# Side-chain substitutions in a minibinder for a META domain protein

The target is a META domain-containing protein from Paracoccus jeotgali, possibly a single domain of it: MTFKLAALALSTALIAGCTESPGDPASFDGSYRLQLLDGQPIQGSASLTIDGDALSGEGPCNRYTTSNGAEWPSVALAPIASTRRACLIEGGESGFFDAMAQVTQASLSDGVLDLTGPRHSLKFVSE

The starting design is a 73-residue minibinder: GYEYLYFIYAYKGELWYFMLEYNYDTGTYTLYKYDPDIDEVIEPDDEALAVMEEVARQIAEHYGIDLENIRIQ

The two are predicted to dock like this:
Amino acid sequence: MTFKLAALALSTALIAGCTESPGDPASFDGSYRLQLLDGQPIQGSASLTIDGDALSGEGPCNRYTTSNGAEWPSVALAPIASTRRACLIEGGESGFFDAMAQVTQASLSDGVLDLTGPRHSLKFVSE
Amino acid sequence: GYEYLYFIYAYKGELWYFMLEYNYDTGTYTLYKYDPDIDEVIEPDDEALAVMEEVARQIAEHYGIDLENIRIQ
């Protein structure tokens, strides 16, 4: 008994699955918590909320706000406005603001937001 | 009285710091170059003045302040 092979379907597998969403511009919106600065946790904690081009949150001691003047996923932040409260937590806040001021690129995958620049990287997780 | 807001700006790979002073009596803002290490305003040189013009423009845009109401010192 000869087995008949079905006709070869020449279907092009050209449809690479989109990376999970076309929302790379819109998918940056959300609330995030800083996990790592340059691969290390900071002293204290920091948060980030993205709403369109608006960025805001809290550093270890002070609130901050800025905006992205570039088109996502490119980043060029306006001067970062911050409060200036006395800070009993050593070292974490200046490093966070200094890194944030210099980021040039954003990437979001699986609830992990990476903001990177020529000197620093910040890894946030979605909340 | 007065109120103050502090700014951090990256320029040519350097971090620059500024203080924006609001005068409640006149309704005007003054942008100063700021040194966070000594907690003092400092006199800007010609390059810093040019950077401050751009910083003032961005502040005016983002906070809805008329640029003509921001003095640079």

## The site

The binder's first strand pairs with a target strand, making backbone hydrogen bonds from binder Tyr6 to target Ser82 and from binder Ile8 to target Ile80. The target's Ala78, Pro79 and Arg84 lie in flanking loops, and a nearby target helix presents Phe97, Asp98, Ala101 and Gln102.

All structures and binding changes here are computed, not measured in the lab. Each step alters the reference, the best design so far.

## Step 1: phenylalanine in place of Ile8 and Gln58

The binder's Ile8 rests against target Phe97, and Gln58, in its first helix, against target Pro79. The result is a large predicted loss. No reliable pose emerges; either ring may crowd the interface.

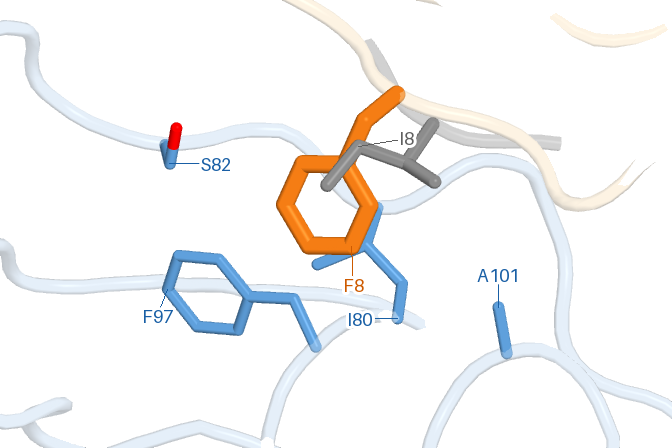
Phenylalanine in place of Ile8 by target Ile80, Phe97 and Ala101, with the old side chain gray, the new orange and the target blue. Here and below, any dashes link polar atoms that lie close in one sampled model; the description keeps to bonds found in a majority of the models.

## Step 2: tyrosine in place of Leu5 and Leu15

Leu5, on the binder's first strand, touches target Ala81; Leu15, on its second, touches target Asp98. The modelled interface deteriorates sharply. The pose becomes uncertain, perhaps because a rigid ring fits poorly where leucine sat.

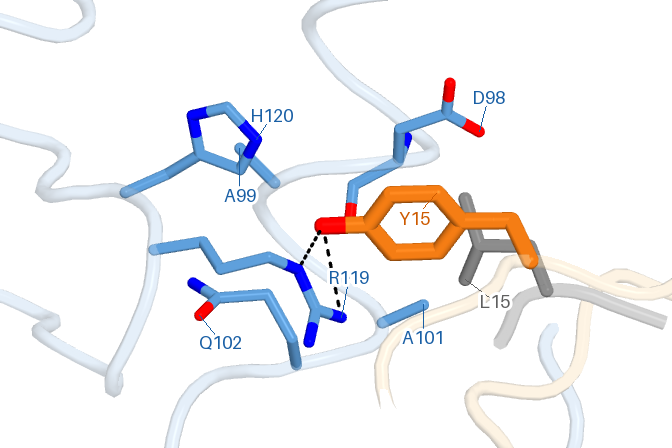
Tyrosine in place of Leu15 near target Asp98 and Gln102.

## Step 3: leucine in place of Tyr9, proline in place of Tyr34

The binder's Tyr9 lies against target Pro79, while Tyr34, on its third strand, packs and hydrogen-bonds with target Arg84. Predicted binding is greatly reduced, with no dependable pose. Both aromatic contacts are removed, and proline may also disrupt the strand.

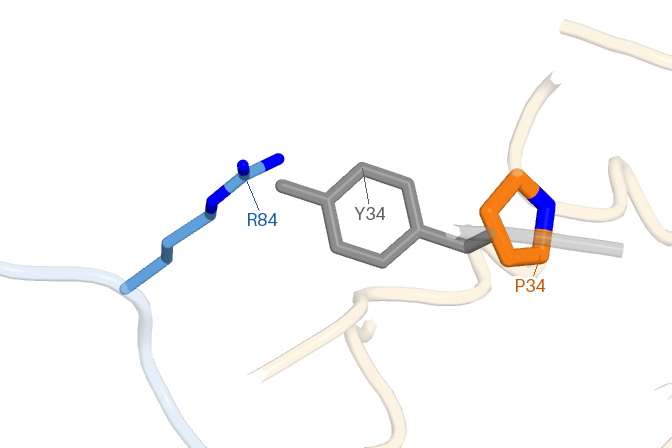
Proline in place of Tyr34 beside target Arg84.

## Step 4: lysine in place of Ile8, tyrosine in place of Leu15

These binder residues meet the target helix at Phe97 and Asp98, respectively. A large predicted loss follows, and the binder finds no settled position. Tyr15 is shared with step 2, making it suspect, but it is never tested alone.

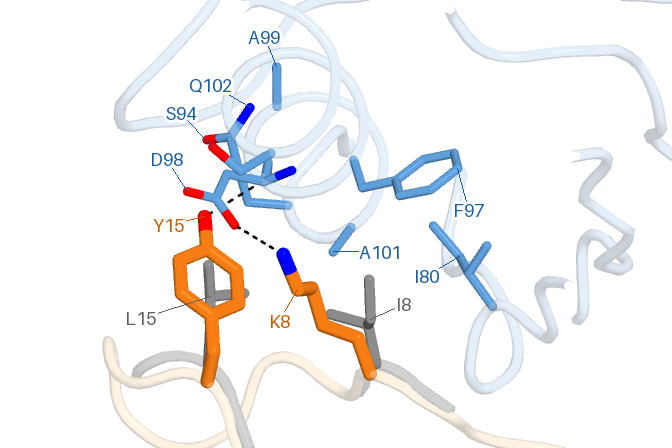
Lysine in place of Ile8 and tyrosine in place of Leu15 near target Phe97 and Asp98.

## Step 5: glutamate in place of Asp39 and Tyr63

Asp39, on the binder's fourth strand, grazes target Arg84; helical Tyr63 grazes target Thr65 and Ala81. The modelled interface deteriorates badly. Glu39 makes no steady contact and Glu63 only brushes target Ala81, which binder Leu5 leaves. Binder His62 gains target Thr66. These small shifts do not explain so large a loss.

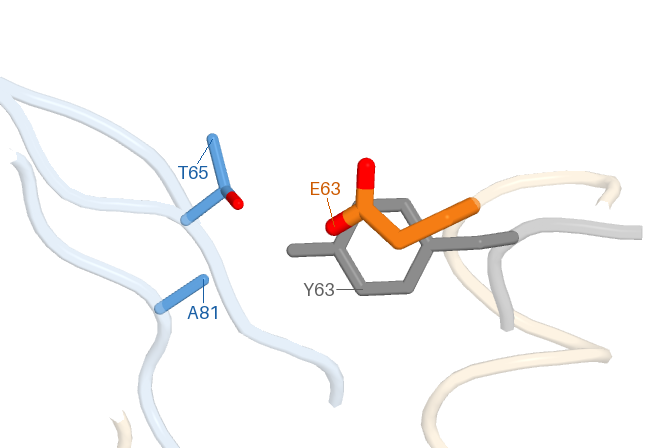
Glutamate in place of Tyr63 near target Thr65 and Ala81.

## Step 6: lysine in place of Ile8 and Ala10

The binder's Ile8 contacts target Phe97, and its Ala10 sits against target Ala101 and Gln102. Predicted binding falls steeply. No trustworthy pose remains, possibly because two long, charged side chains are hard to accommodate against this helix.

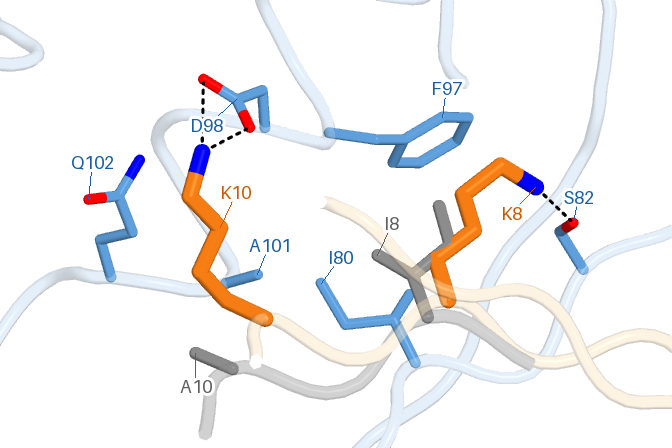
Lysine in place of Ile8 and Ala10 by target Phe97, Ala101 and Gln102.

## Step 7: glutamate in place of Tyr6 and Tyr9

The binder's Tyr6 packs against target Arg84, and Tyr9 against target Pro79. This brings a predicted loss. Glu6 keeps the backbone bond and the arginine contact, which binder Met19 joins, but Glu9 only skims target Leu77, Ala78 and Pro79. Losing a ring's broad contact with proline is a plausible cause.

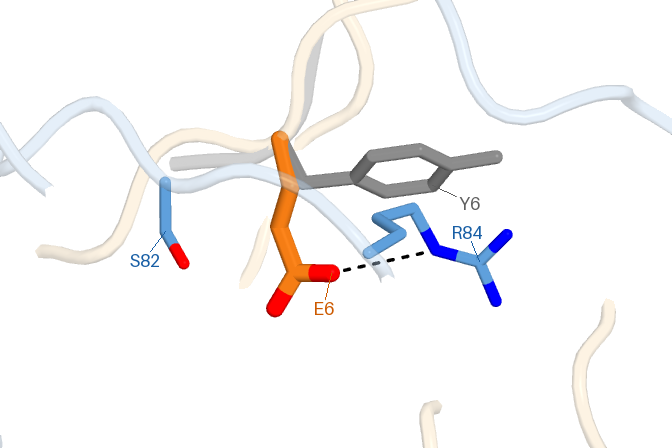
Glutamate in place of Tyr6 by target Ser82 and Arg84, with the old binder laid onto the new pose.

## Step 8: phenylalanine in place of Tyr6, glutamate in place of Tyr9

The same binder tyrosines, contacting target Arg84 and Pro79, change again. The predicted loss is large, and no clear pose forms. Since only position 6 differs from step 7, a polar group there may suit the target's arginine better than a bare ring.

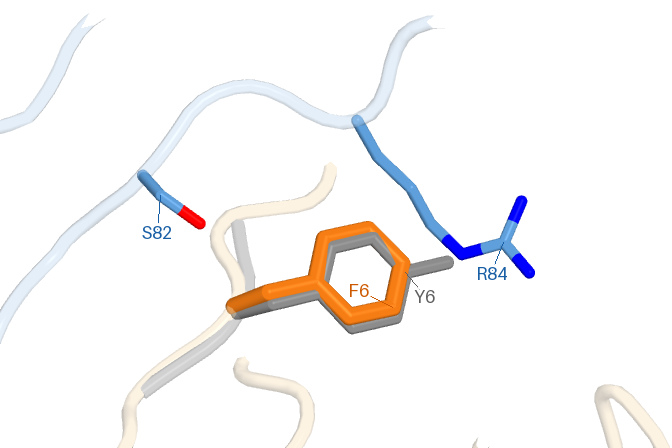
Phenylalanine in place of Tyr6 by target Ser82 and Arg84.

## Step 9: valine in place of Ile8, proline in place of Val41

The binder's Ile8 touches target Phe97; Val41, on its fourth strand, has no steady target contact. Predicted binding is improved, and this design becomes the reference.

Val8 keeps the backbone bond and packs against target Ile80, Phe97 and Ala101. Binder Tyr9 gains target Ala78 and Tyr17 gains target Asp98, although Leu5 loses target Ala81. Valine, still β-branched but smaller, may let the surfaces settle closer. Pro41 makes no steady contact but could help indirectly.

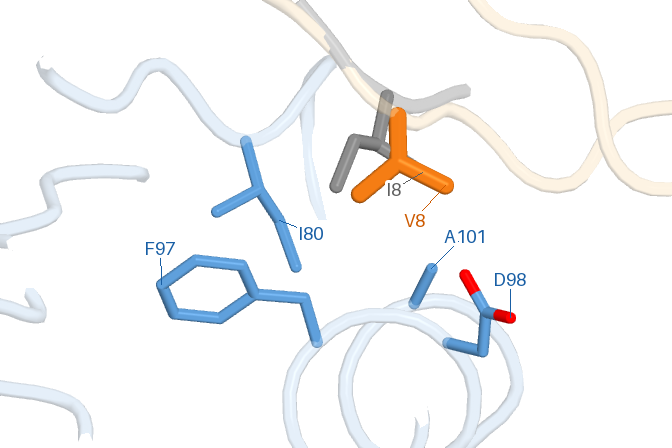
Valine in place of Ile8 among target Ile80, Phe97 and Ala101.

## Step 10: glutamate in place of Ala10, lysine in place of His62

The binder's Ala10 meets target Ala101 and Gln102, while helical His62 now just brushes target Ser67. The modelled interface deteriorates severely, leaving no credible pose. As in step 6, charge at position 10 may be unwelcome, though Lys62 could also be responsible.

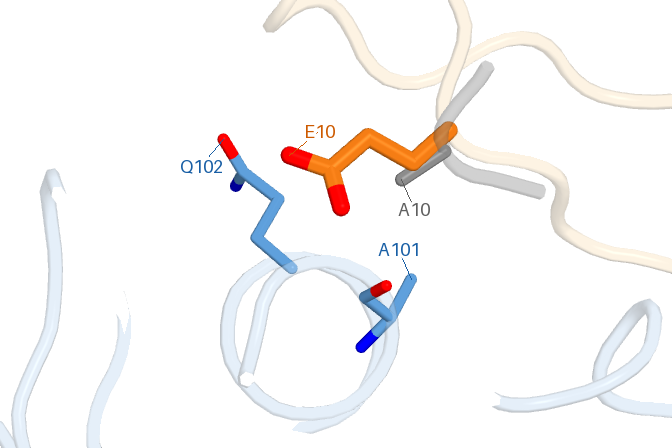
Glutamate in place of Ala10 by target Ala101 and Gln102, with the variant laid onto the earlier pose.

## Step 11: tryptophan in place of Phe7, asparagine in place of Tyr9

The binder's Phe7 covers target Pro79 and Ala81, and Tyr9 covers target Ala78 and Pro79. Predicted binding is much reduced. The pose is unresolved; tryptophan may be too bulky, or asparagine too small and polar for this nonpolar patch.

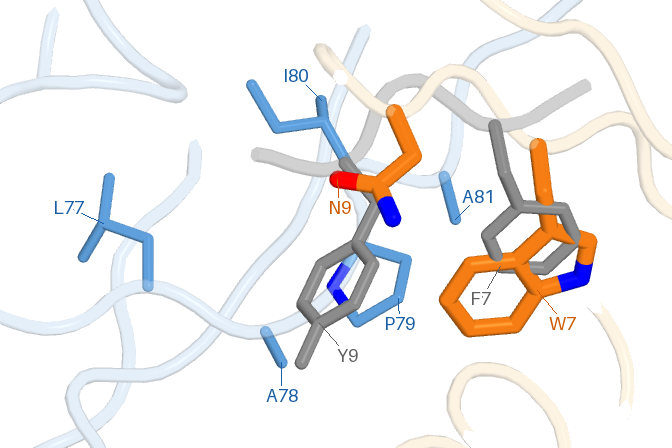
Tryptophan in place of Phe7 and asparagine in place of Tyr9 around target Ala78, Pro79 and Ala81.

## Step 12: methionine in place of Ala10, serine in place of Leu15

The binder's Ala10 contacts target Ala101 and Gln102; Leu15 contacts target Asp98 and Gln102. The pair gives a predicted loss. Met10 keeps alanine's partners, while Ser15 trades packing for a hydrogen bond to target Asp98. Binder Tyr9 loses target Ala78, and Tyr63 gains target Ala81. An exposed hydrogen bond may not repay the lost leucine surface.

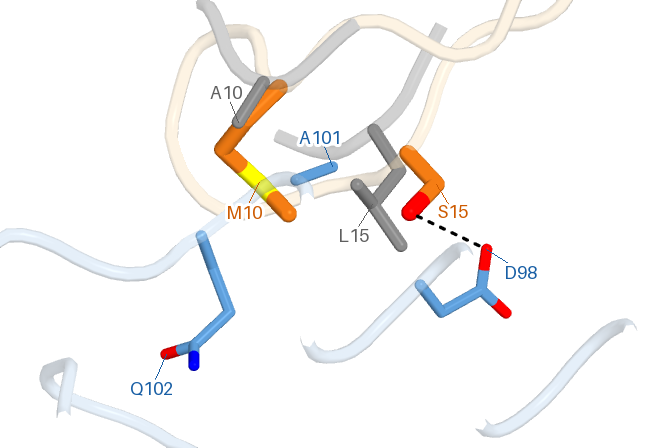
Methionine in place of Ala10 and serine in place of Leu15 by target Asp98, Ala101 and Gln102.

## Step 13: asparagine in place of Phe7, arginine in place of Val8

The binder's Phe7 lies on target Pro79 and Ala81, and Val8 on target Ile80, Phe97 and Ala101. Predicted binding is essentially unchanged, so the reference stays.

Asn7 retains both contacts. Arg8 keeps the backbone bond and target Phe97, adding a salt bridge to target Asp98. Binder Tyr6 gains a hydrogen bond to target Arg84, but Tyr9 loses target Ala78 and Ala10 loses target Ala101. New polar interactions may offset lost packing, so position 8 can evidently accommodate a charge in this setting.

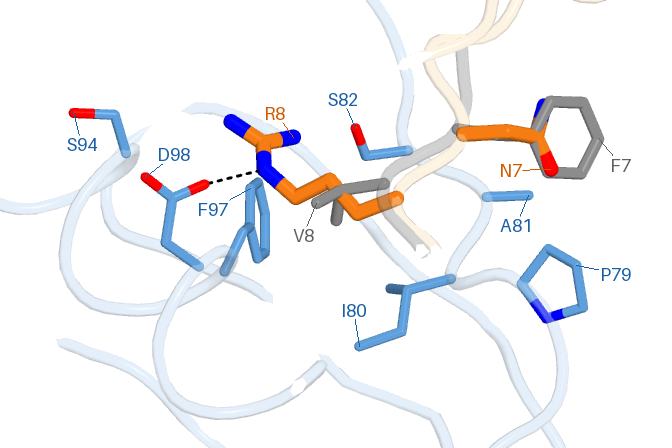
Asparagine in place of Phe7 and arginine in place of Val8 near target Pro79, Phe97 and Asp98.

## Step 14: threonine in place of Leu5, glutamate in place of Ala50

The binder's Leu5 now only grazes target Ser82, and helical Ala50 has no steady target contact. The modelled interface improves, and both substitutions enter the reference. Thr5 packs against target Ala81, perhaps because it is compact and favors strands. Glu50 remains without a steady contact, though an indirect contribution is possible.

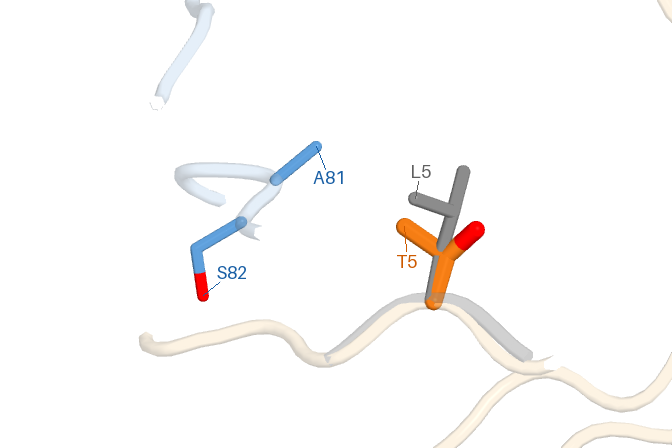
Threonine in place of Leu5 by target Ala81 and Ser82.

## Step 15: isoleucine in place of Thr5, glutamine in place of Val8

The binder's Thr5 touches target Ala81, and Val8 touches target Ile80, Phe97 and Ala101. Predicted binding is reduced.

Ile5 scarcely reaches target Ala81. Gln8 keeps the backbone bond and target Phe97 and hydrogen-bonds to target Ser82, but gives up its other packing. Binder Tyr17 loses its hydrogen bond to target Asp98, and Tyr9 loses target Ala78. The larger side chains probably loosen the fit.

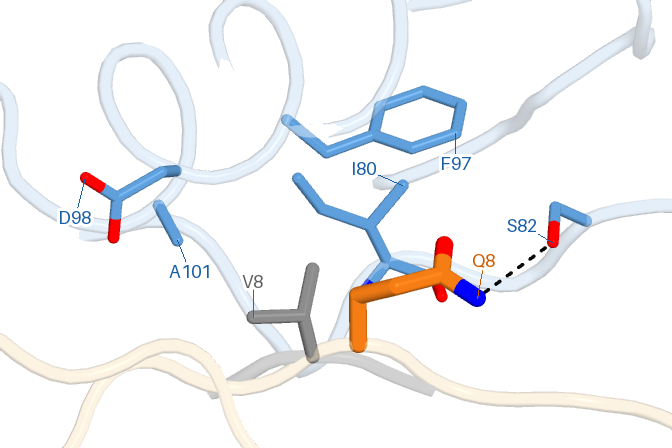
Glutamine in place of Val8 near target Ser82, Phe97 and Ala101.

## Step 16: glutamate in place of Tyr9, isoleucine in place of Val55

The binder's Tyr9 packs on target Ala78 and Pro79, and helical Val55 also meets that proline. There is a large predicted loss, without a convincing pose. Every replacement of Tyr9 accompanies a loss, suggesting that its ring matters, although each comes with a second substitution.

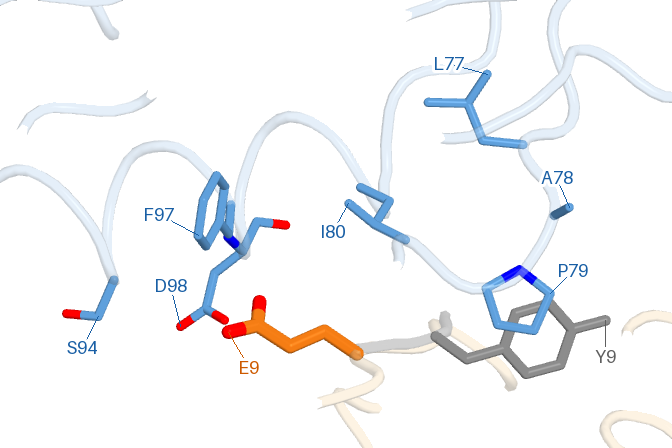
Glutamate in place of Tyr9 by target Ala78 and Pro79, with the variant laid onto the earlier pose.

## The resulting design

The best design comes from step 14 and carries Thr5, Val8, Pro41 and Glu50: GYEYTYFVYAYKGELWYFMLEYNYDTGTYTLYKYDPDIDEPIEPDDEALEVMEEVARQIAEHYGIDLENIRIQ

Its modelled interface is confident, and its predicted gain over the start is large.

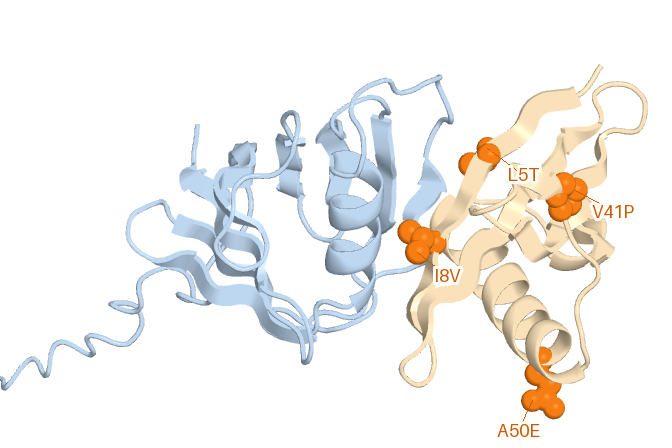
The final complex, with the target pale blue, the binder pale orange and the substituted side chains as orange spheres.

## What this target wants

The predictions favor a binder strand whose positions 6 and 8 pair with target Ser82 and Ile80. Compact side chains suit it: threonine at 5 against target Ala81, and valine at 8 and alanine at 10 against the target helix. Arginine at 8 is tolerated alongside Asn7.

The best model surrounds target Pro79 with binder Phe7, Tyr9, Val55 and Gln58. Target Arg84 meets binder Tyr6, hydrogen-bonds with Tyr34 and forms a salt bridge with Asp39. Target Asp98 takes packing from binder Leu15 and a hydrogen bond from Tyr17. Binder His62 hydrogen-bonds to target Ser67, and Tyr63 to the backbone of target Thr65 and Pro79.

The predictions disfavor removing the binder's tyrosines at 9, 34 or 63, placing rings at 5, 8 or 15, adding charge at 10, and trading close packing for a lone hydrogen bond. Because substitutions come in pairs, these single-position preferences remain inferences.